Side-chain swaps in a minibinder against a fibronectin-binding protein

The target was a fibronectin-binding protein from Acidisphaera rubrifaciens.

Target sequence: MLAGLLAGAVPAPAWAEGPGRYDVSGANPGGRGPYKGEAQLSQTGRETWRMTWKIGNETFDGFGVGDAKSFAVTFASGRAQGIALYTAQPDGSYKGVWAGATDPEAGTETLTPAH

Starting binder sequence: SSAEEKMEKLQKKDAKILRELVKEYREAIEEAAEASGSPGLEGLSEEQEEKFMKAAEKILRKAARKFAKEMKNQ

Folding the sequences together gives this model.
Amino acid sequence: MLAGLLAGAVPAPAWAEGPGRYDVSGANPGGRGPYKGEAQLSQTGRETWRMTWKIGNETFDGFGVGDAKSFAVTFASGRAQGIALYTAQPDGSYKGVWAGATDPEAGTETLTPAH
Amino acid sequence: SSAEEKMEKLQKKDAKILRELVKEYREAIEEAAEASGSPGLEGLSEEQEEKFMKAAEKILRKAARKFAKEMKNQ
């Protein structure tokens, strides 16, 4: 449920606003366990995006299409490539699902605005 | 528009796949909203959320396979 937005003070989340830093919490496909990290989302055009993730020792980079409510991004890190989908939640987070280009199953992910 | 110009700067093989993926994903969100009676993904029951996530997974896997096929055609 939405928390109130406080002007001039930022303790309460609002709808996910798009650009910003996020804490990453996710689950690898096929029950292969959880992961955590950080992500940075930036807007490069009206409906285009750039995203970077830092998960453990890996950095992923990608570009995206969509709006702040729902968007898709590619991701790549060396040999790993894939696509993720994100949708904004009323608590200020993004709920996501992703799949590697060769992966038969999808993983899940939550992006939570970072402090 | 400038959004279309930015998409043209995306890798050629990816742009069409991403546009189709976003369209299908938004349709799945609309279906979930109709089922729950609330906007977007608000108000989903635990069961409705599981159904939505399964639908989203299918859409994503379809797009990922198209993406992999485009990689092979280079």
């Amino acid at each position: 449920m939405l928390a109130g937005l406080l002007a001039g003070a930022v303790p309460a989340p609002a709808w996910a606003e798009g650009p910003g830093r996020y804490d990453v919490s996710g689950a690898n496909p096929g029950g292969r366990g959880p992961y955590k990290g950080e992500a940075q989302l930036s807007q490069t055009g009206r409906e285009t995006w750039r995203m970077t993730w830092k998960i453990g020792n890996e950095t992923f980079d990608g570009f995206g299409v969509g709006d702040a409510k729902s968007f898709a991004v590619t991701f790549a890190s060396g040999r790993a490539q894939g696509i993720a989908l994100y949708t904004a939640q009323p608590d200020g987070s993004y709920k996501g699902v992703w799949a590697g280009a060769t992966d038969p199953e999808a993983g899940t992910e939550t992006l939570t605005p970072a402090h | 528009s400038s959004a279309e110009e930015k998409m043209e700067k995306l890798q050629k093989k990816d742009a069409k796949i991403l546009r189709e993926l976003v369209k299908e994903y938004r349709e799945a969100i609309e279906e979930a909203a109709e089922a729950s009676g609330s906007p977007g993904l608000e108000g989903l029951s635990e069961e409705q959320e599981e159904k939505f996530m399964k639908a989203a997974e299918k859409i994503l896997r379809k797009a990922a396979r198209k993406f992999a096929k485009e990689m092979k055609n280079q």

All structures and binding outcomes here are model predictions, and experiments might show something different.

1. The first variant made three swaps in the starting design, which served as the reference: L10→R, Y25→W and A63→E. In the binder's first helix, L10 had no lasting contact and Y25 lay against target L85 and T87, while A63 in the second helix grazed target I83. The modelled interface deteriorated. The variant could not be placed reliably on the target, so its contacts were unknown. Tryptophan may have been too bulky for the tyrosine's site, but either new charge could also have contributed.

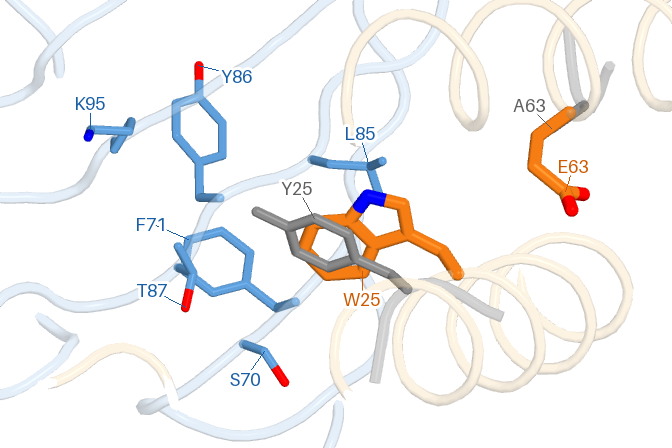
Y25→W and A63→E overlaid on the reference pose near target L85, Y86 and T87, with old side chains gray, new ones orange and target residues blue. Each close-up shows one of several predicted models, with close polar atoms joined by dashes; a bond that most other predictions lack is treated as absent in the text.

2. M7→A shortened a first-helix residue that had no stable hold on the target. By the model, binding was about as likely as before, and the swap was not kept. A7 was equally uninvolved. Elsewhere, binder A15 and L60 picked up target F63 and A84, respectively, while binder Y25 lost target T87. The methionine appeared dispensable.

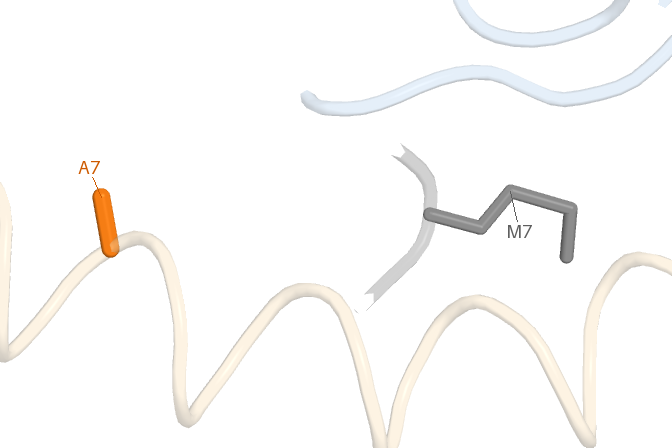
M7→A with the old binder overlaid on the new pose and no target residue near enough to draw.

3. L18→R put a charged side chain in the first helix, where leucine had nestled among target F63, V65, A72, T74 and I83. This variant was less likely to bind, by the model, and had no dependable bound arrangement. Those strand residues form a largely nonpolar patch, which probably could not compensate arginine for the water it would shed on burial.

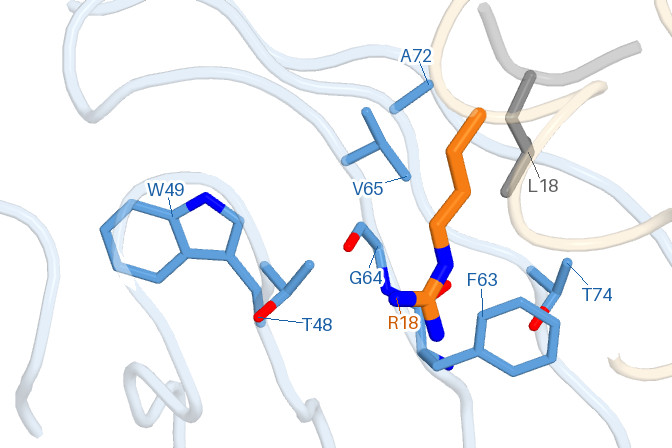
L18→R overlaid on the reference pose beside target F63, V65, A72 and T74.

4. In the loop between the binder's helices, E42→D shortened an acidic side chain that rested on target P90. The modelled interface was essentially unchanged, and the reference stayed. D42 no longer reached the target consistently, suggesting that the proline contact was worth little.

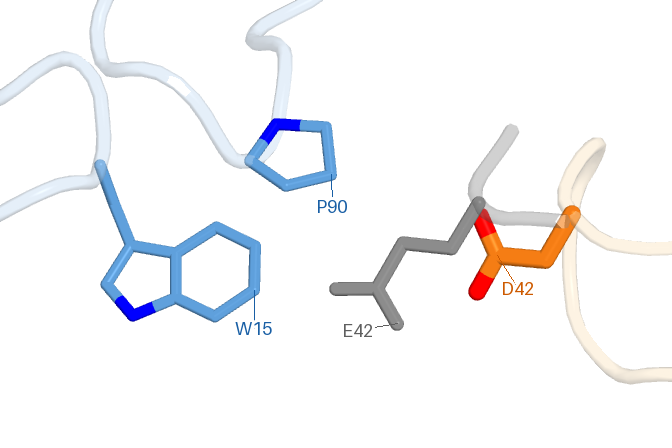
E42→D with target W15 and P90.

5. L18→F, E57→L and A63→S came together. Binder L18 had occupied the nonpolar patch around target F63, V65 and A72, while in the second helix E57 touched target A106 and A63 brushed target I83. The model judged binding less likely and found no convincing placement. A rigid aromatic ring may fit the leucine's site poorly despite being hydrophobic, though the accompanying swaps left the cause open.

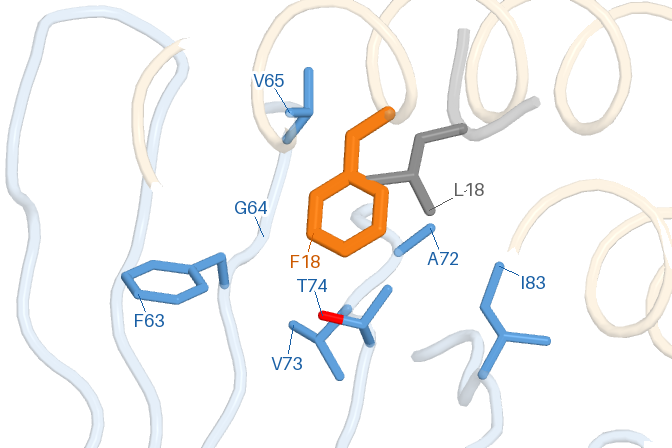
L18→F among target F63, V65, A72, T74 and I83.

6. L10→M exchanged one nonpolar side chain for another at a first-helix position with no regular target partner. The modelled interface held about level, so leucine remained. Methionine found no partner either. Binder F67 gained contact with target Q81 and G82, and binder R61 stopped resting against target P104, shifts that apparently were minor or offset each other.

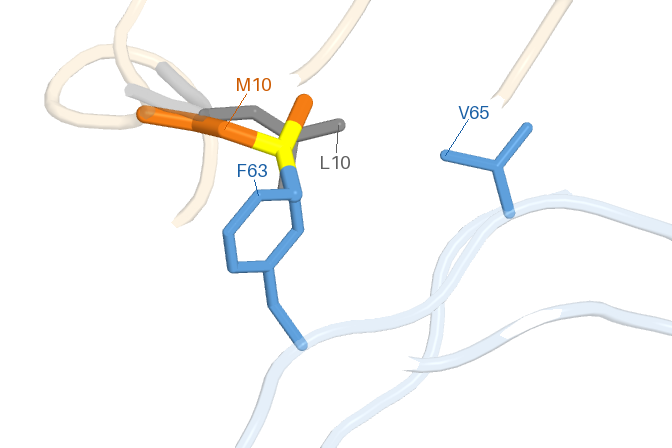
L10→M with target F63 and V65.

7. E57→D removed one methylene from the second-helix glutamate that lay against target A106. The modelled interface deteriorated, and the binder's position became uncertain. The charge was the same, so the cause may have been aspartate's weaker tendency to form a helix, or a carboxylate held closer to the backbone. No contacts were available to check either idea.

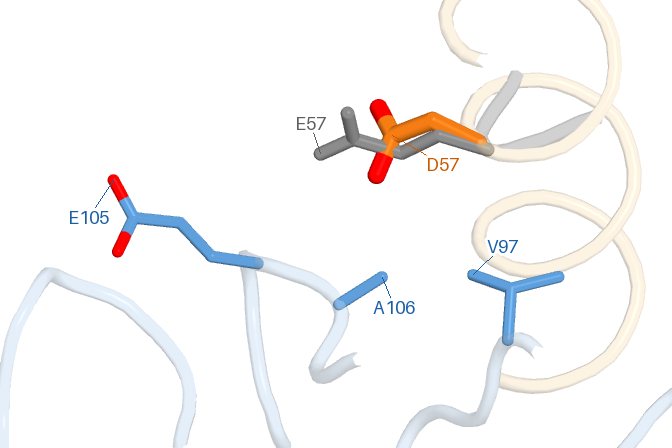
E57→D overlaid on the reference pose near target V97, E105 and A106.

8. M7→R, I17→V and R26→P all fell in the first helix. M7 and I17 had no persistent contacts, whereas R26 formed a salt bridge with target D67 and a hydrogen bond to target S70. Binding became less likely, by the model, with no trustworthy bound structure. Proline was the natural suspect, since it cannot make those side-chain bonds and disrupts helices, but it was not tested alone.

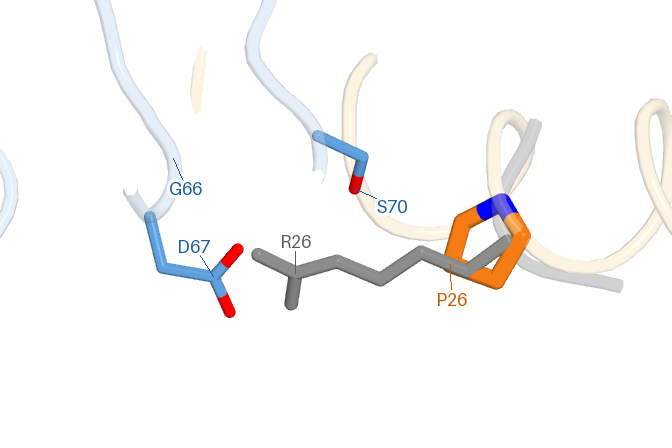
R26→P with target G66, D67 and S70.

9. A64→L enlarged a second-helix residue that only just reached target I83, G100 and A101. The modelled interface improved greatly, and this variant became the reference. L64 settled against target G82, I83, A99 and A101, and binder L41 gained a contact with target K95. The target's glycines and alanines probably leave a shallow nonpolar hollow here, which leucine could fill and alanine could not.

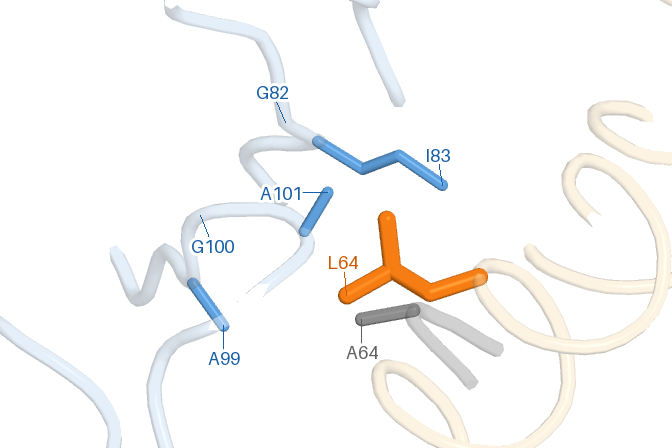
A64→L with target G82, I83, A99, G100 and A101.

10. On the reference carrying L64, A56→T altered a second-helix alanine that lightly touched target L85 and V97. By the model, this variant was far less likely to bind, and it was dropped. T56 sat against target V97, so the contacts alone did not explain the loss. Threonine's branched, partly polar side chain may have been awkward where the helix passes close to the target's strands.

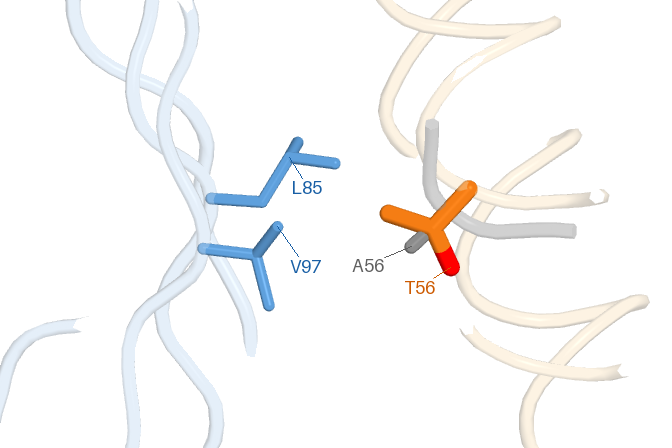
A56→T with target L85 and V97.

11. The next variant combined K9→E and I29→V in the first helix with F52→Y in the second. Of the old residues, only I29 had a steady partner, target T87. The modelled interface improved, and all three swaps entered the reference. V29 still met target T87, Y52 skimmed target K95 and V97, and E9 made no lasting contact. Binder R19 traded its contact with target V65 for a salt bridge to target E47, and the backbone of binder L41 hydrogen-bonded to target Q89. These polar links may explain the gain, but no single swap could be credited.

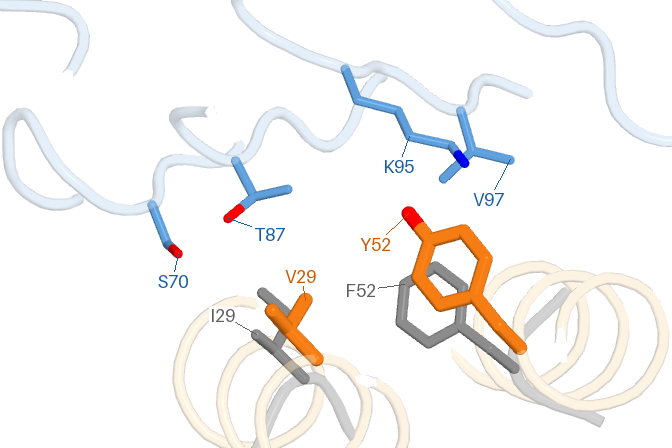
I29→V and F52→Y with target S70, T87, K95 and V97.

12. R19→Q, R26→E and E57→A changed three charged binder residues. R19 had paired with target E47, R26 had paired with target D67 while touching S70, and E57 had leaned on target E105 and A106. The modelled interface deteriorated sharply, leaving no credible docking arrangement. Removing both salt bridges and placing an acid near target D67 was a plausible cause, although the individual effects could not be separated.

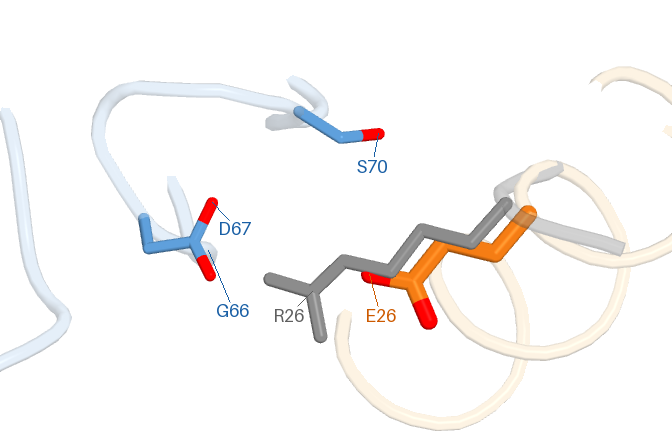
R26→E with target G66, D67 and S70.

13. L64→F introduced an aromatic ring where the binder's leucine contacted target G82, I83, A99 and A101. The model rated binding less likely, so leucine stayed. F64 kept those partners and added target G100. Other contacts appeared elsewhere, but binder L21 lost target A72, binder L60 lost target A99, and binder R61 lost its hydrogen bond to the backbone of target D103. The ring may have overfilled the hollow and nudged the helices out of their earlier fit.

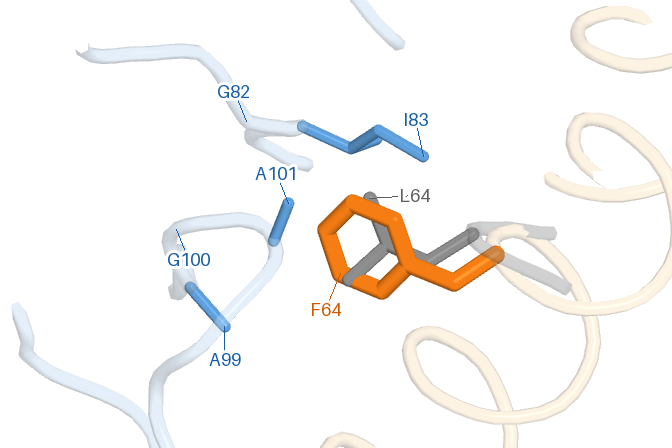
L64→F with target G82, I83, A99, G100 and A101.

14. L21→F, G40→E and A56→S spanned both helices and the loop. Binder L21 had rested on target A72 and L85, G40 had grazed target W15 and Q89, and A56 had sat against target V97. The variant was much less likely to bind, by the model, which could not settle on a placement. Crowding at position 21, lost loop flexibility at 40 or a hydroxyl facing a nonpolar surface at 56 could each have been responsible.

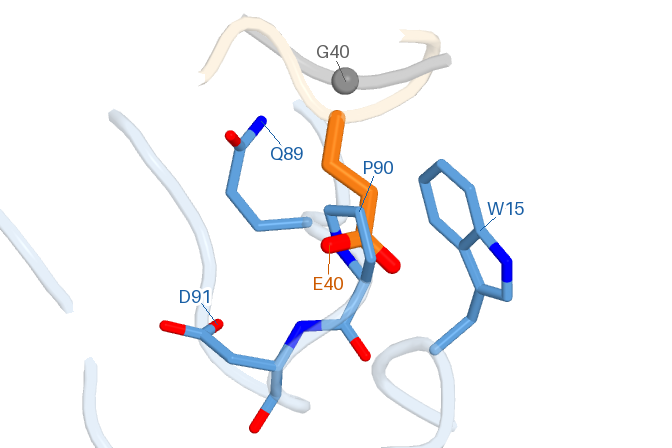
G40→E overlaid on the reference pose near target W15, Q89, P90 and D91.

15. Y25→F removed only the hydroxyl from the first-helix tyrosine lying across target L85, Y86 and T87. A large deterioration of the modelled interface followed, with no reliable bound structure. The hydroxyl therefore seemed important, but the contacts did not show why, as they included no hydrogen bond from Y25 to the target.

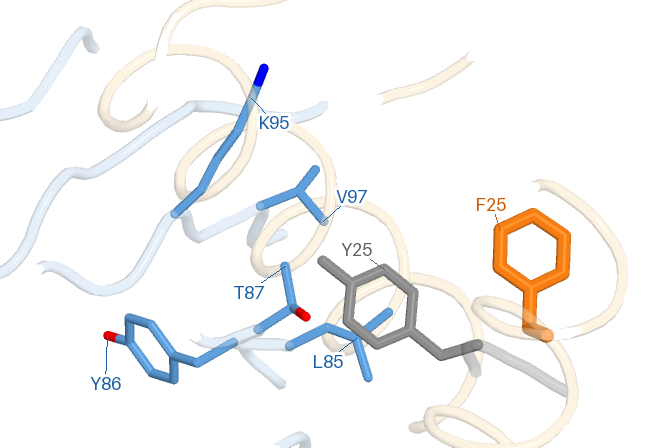
Y25→F overlaid on the reference pose beside target L85, Y86, T87, K95 and V97.

16. E57→V placed a short nonpolar side chain where the binder's glutamate met target loop residues E105 and A106. The predicted likelihood of binding hardly moved, and glutamate was retained. V57 only brushed target A106, and binder L60 lost contact with target A99. Neither charge nor length seemed essential here, so the earlier loss with aspartate may have been specific to that residue or to the starting design.

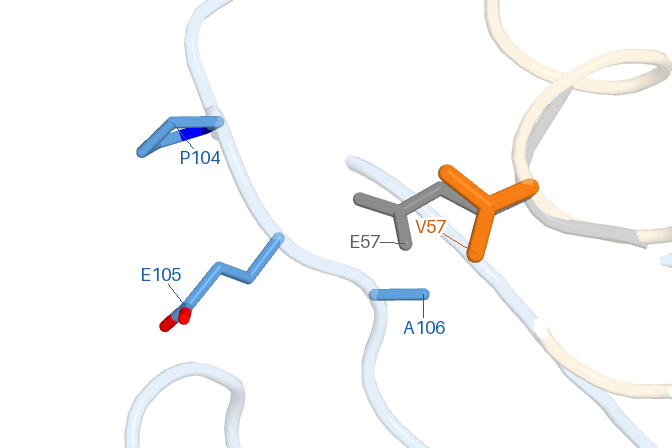
E57→V with target P104, E105 and A106.

17. D14→V replaced a first-helix aspartate that lay against target F63. By the model, the variant was more likely to bind, and it became the reference. V14 kept the same partner, while binder L18 gained contacts with target A72 and I83. A nonpolar side chain probably suited the phenylalanine ring better than a carboxylate did, and may have helped the nearby leucine seat itself.

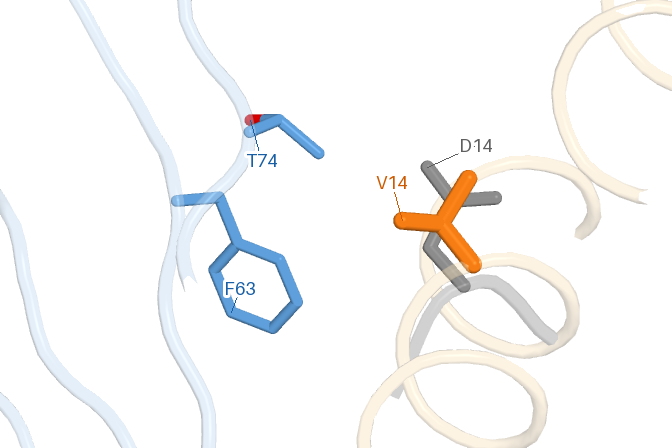
D14→V with target F63 and T74.

18. M7→A was tried on the reference carrying V14, where the methionine still had no regular target contact. The modelled interface was about as good as before, and the swap was left out. A7 also lacked a partner, though binder R26 gained a touch on target S70. Similar results on two backgrounds suggested that position 7 lay outside the working interface.

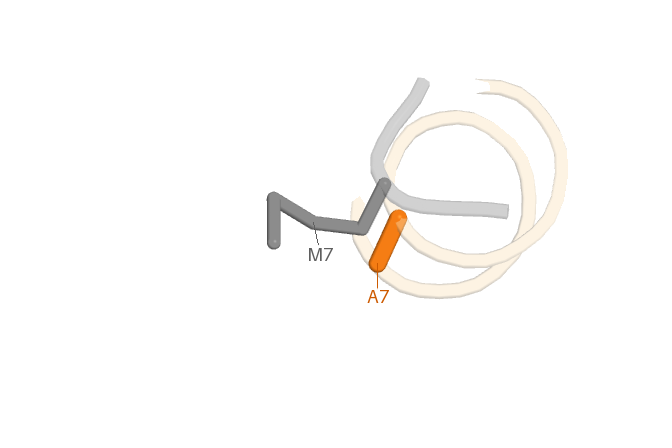
M7→A, with no target residue near enough to draw.

19. A56→T was applied to the same reference, in which the alanine made glancing contact with target L85 and V97. The modelled interface deteriorated severely, and the binder could no longer be positioned with confidence. Threonine had now been costly on two backgrounds, supporting the inference that this spot favors a very small, nonpolar side chain.

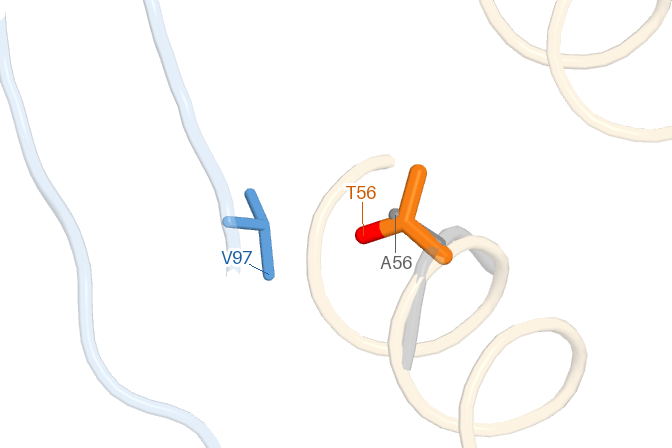
A56→T with target V97.

The best design was variant 17, which carried K9→E, D14→V, I29→V, F52→Y and A64→L. By the model, it was far more likely to bind than the starting design, and its interface was predicted with confidence.

Final binder sequence: SSAEEKMEELQKKVAKILRELVKEYREAVEEAAEASGSPGLEGLSEEQEEKYMKAAEKILRKALRKFAKEMKNQ

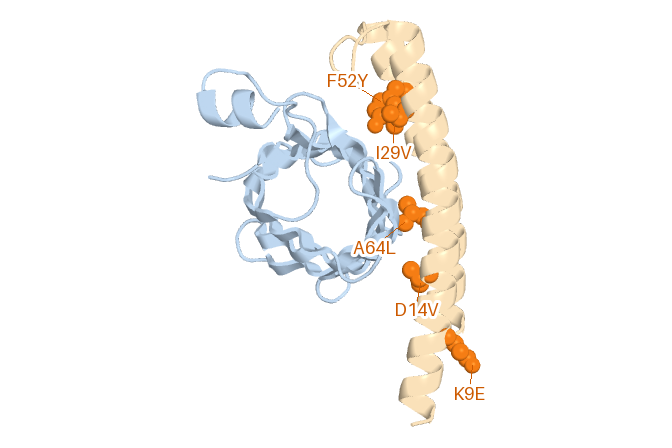
The whole final complex, with the target pale blue, the binder pale orange and the side chains that differ from the start as orange spheres.

The predictions favored a binder that covered the target's exposed strands with well-sized nonpolar side chains. In the first helix, V14 and L18 met target F63, with L18 extending to target V65, A72 and I83. Binder L21 and V22 continued the strip over target A72, and Y25 lay along target L85 to T87. In the second helix, M53, L60, L64 and F67 covered the surface around target I83, V97 and A99. Single swaps gave the clearest preferences: leucine over alanine or phenylalanine at binder position 64, valine over aspartate at 14, tyrosine over phenylalanine at 25, and alanine over threonine at 56.

Around that core, the favored design matched charges, pairing binder R19, R26 and E49 with target E47, D67 and K95, respectively. Binder R61 hydrogen-bonded to the target backbone at D103 and P104, and the backbone of binder L41 to target Q89, although none of these links was tested alone. Binder positions 7, 10 and 42 tolerated the mild swaps tried there, and 57 accepted valine.

The predictions argued against arginine at binder position 18, aspartate at 57, threonine at 56 and phenylalanine at 25 or 64. Proline or glutamate at 26 and larger aromatic side chains at 18, 21 or 25 also looked unfavorable, but only in combined swaps. A light contact did not always mean spare room: the alanines at 56 and 64 both began by grazing the target, yet the model rewarded a larger side chain only at 64.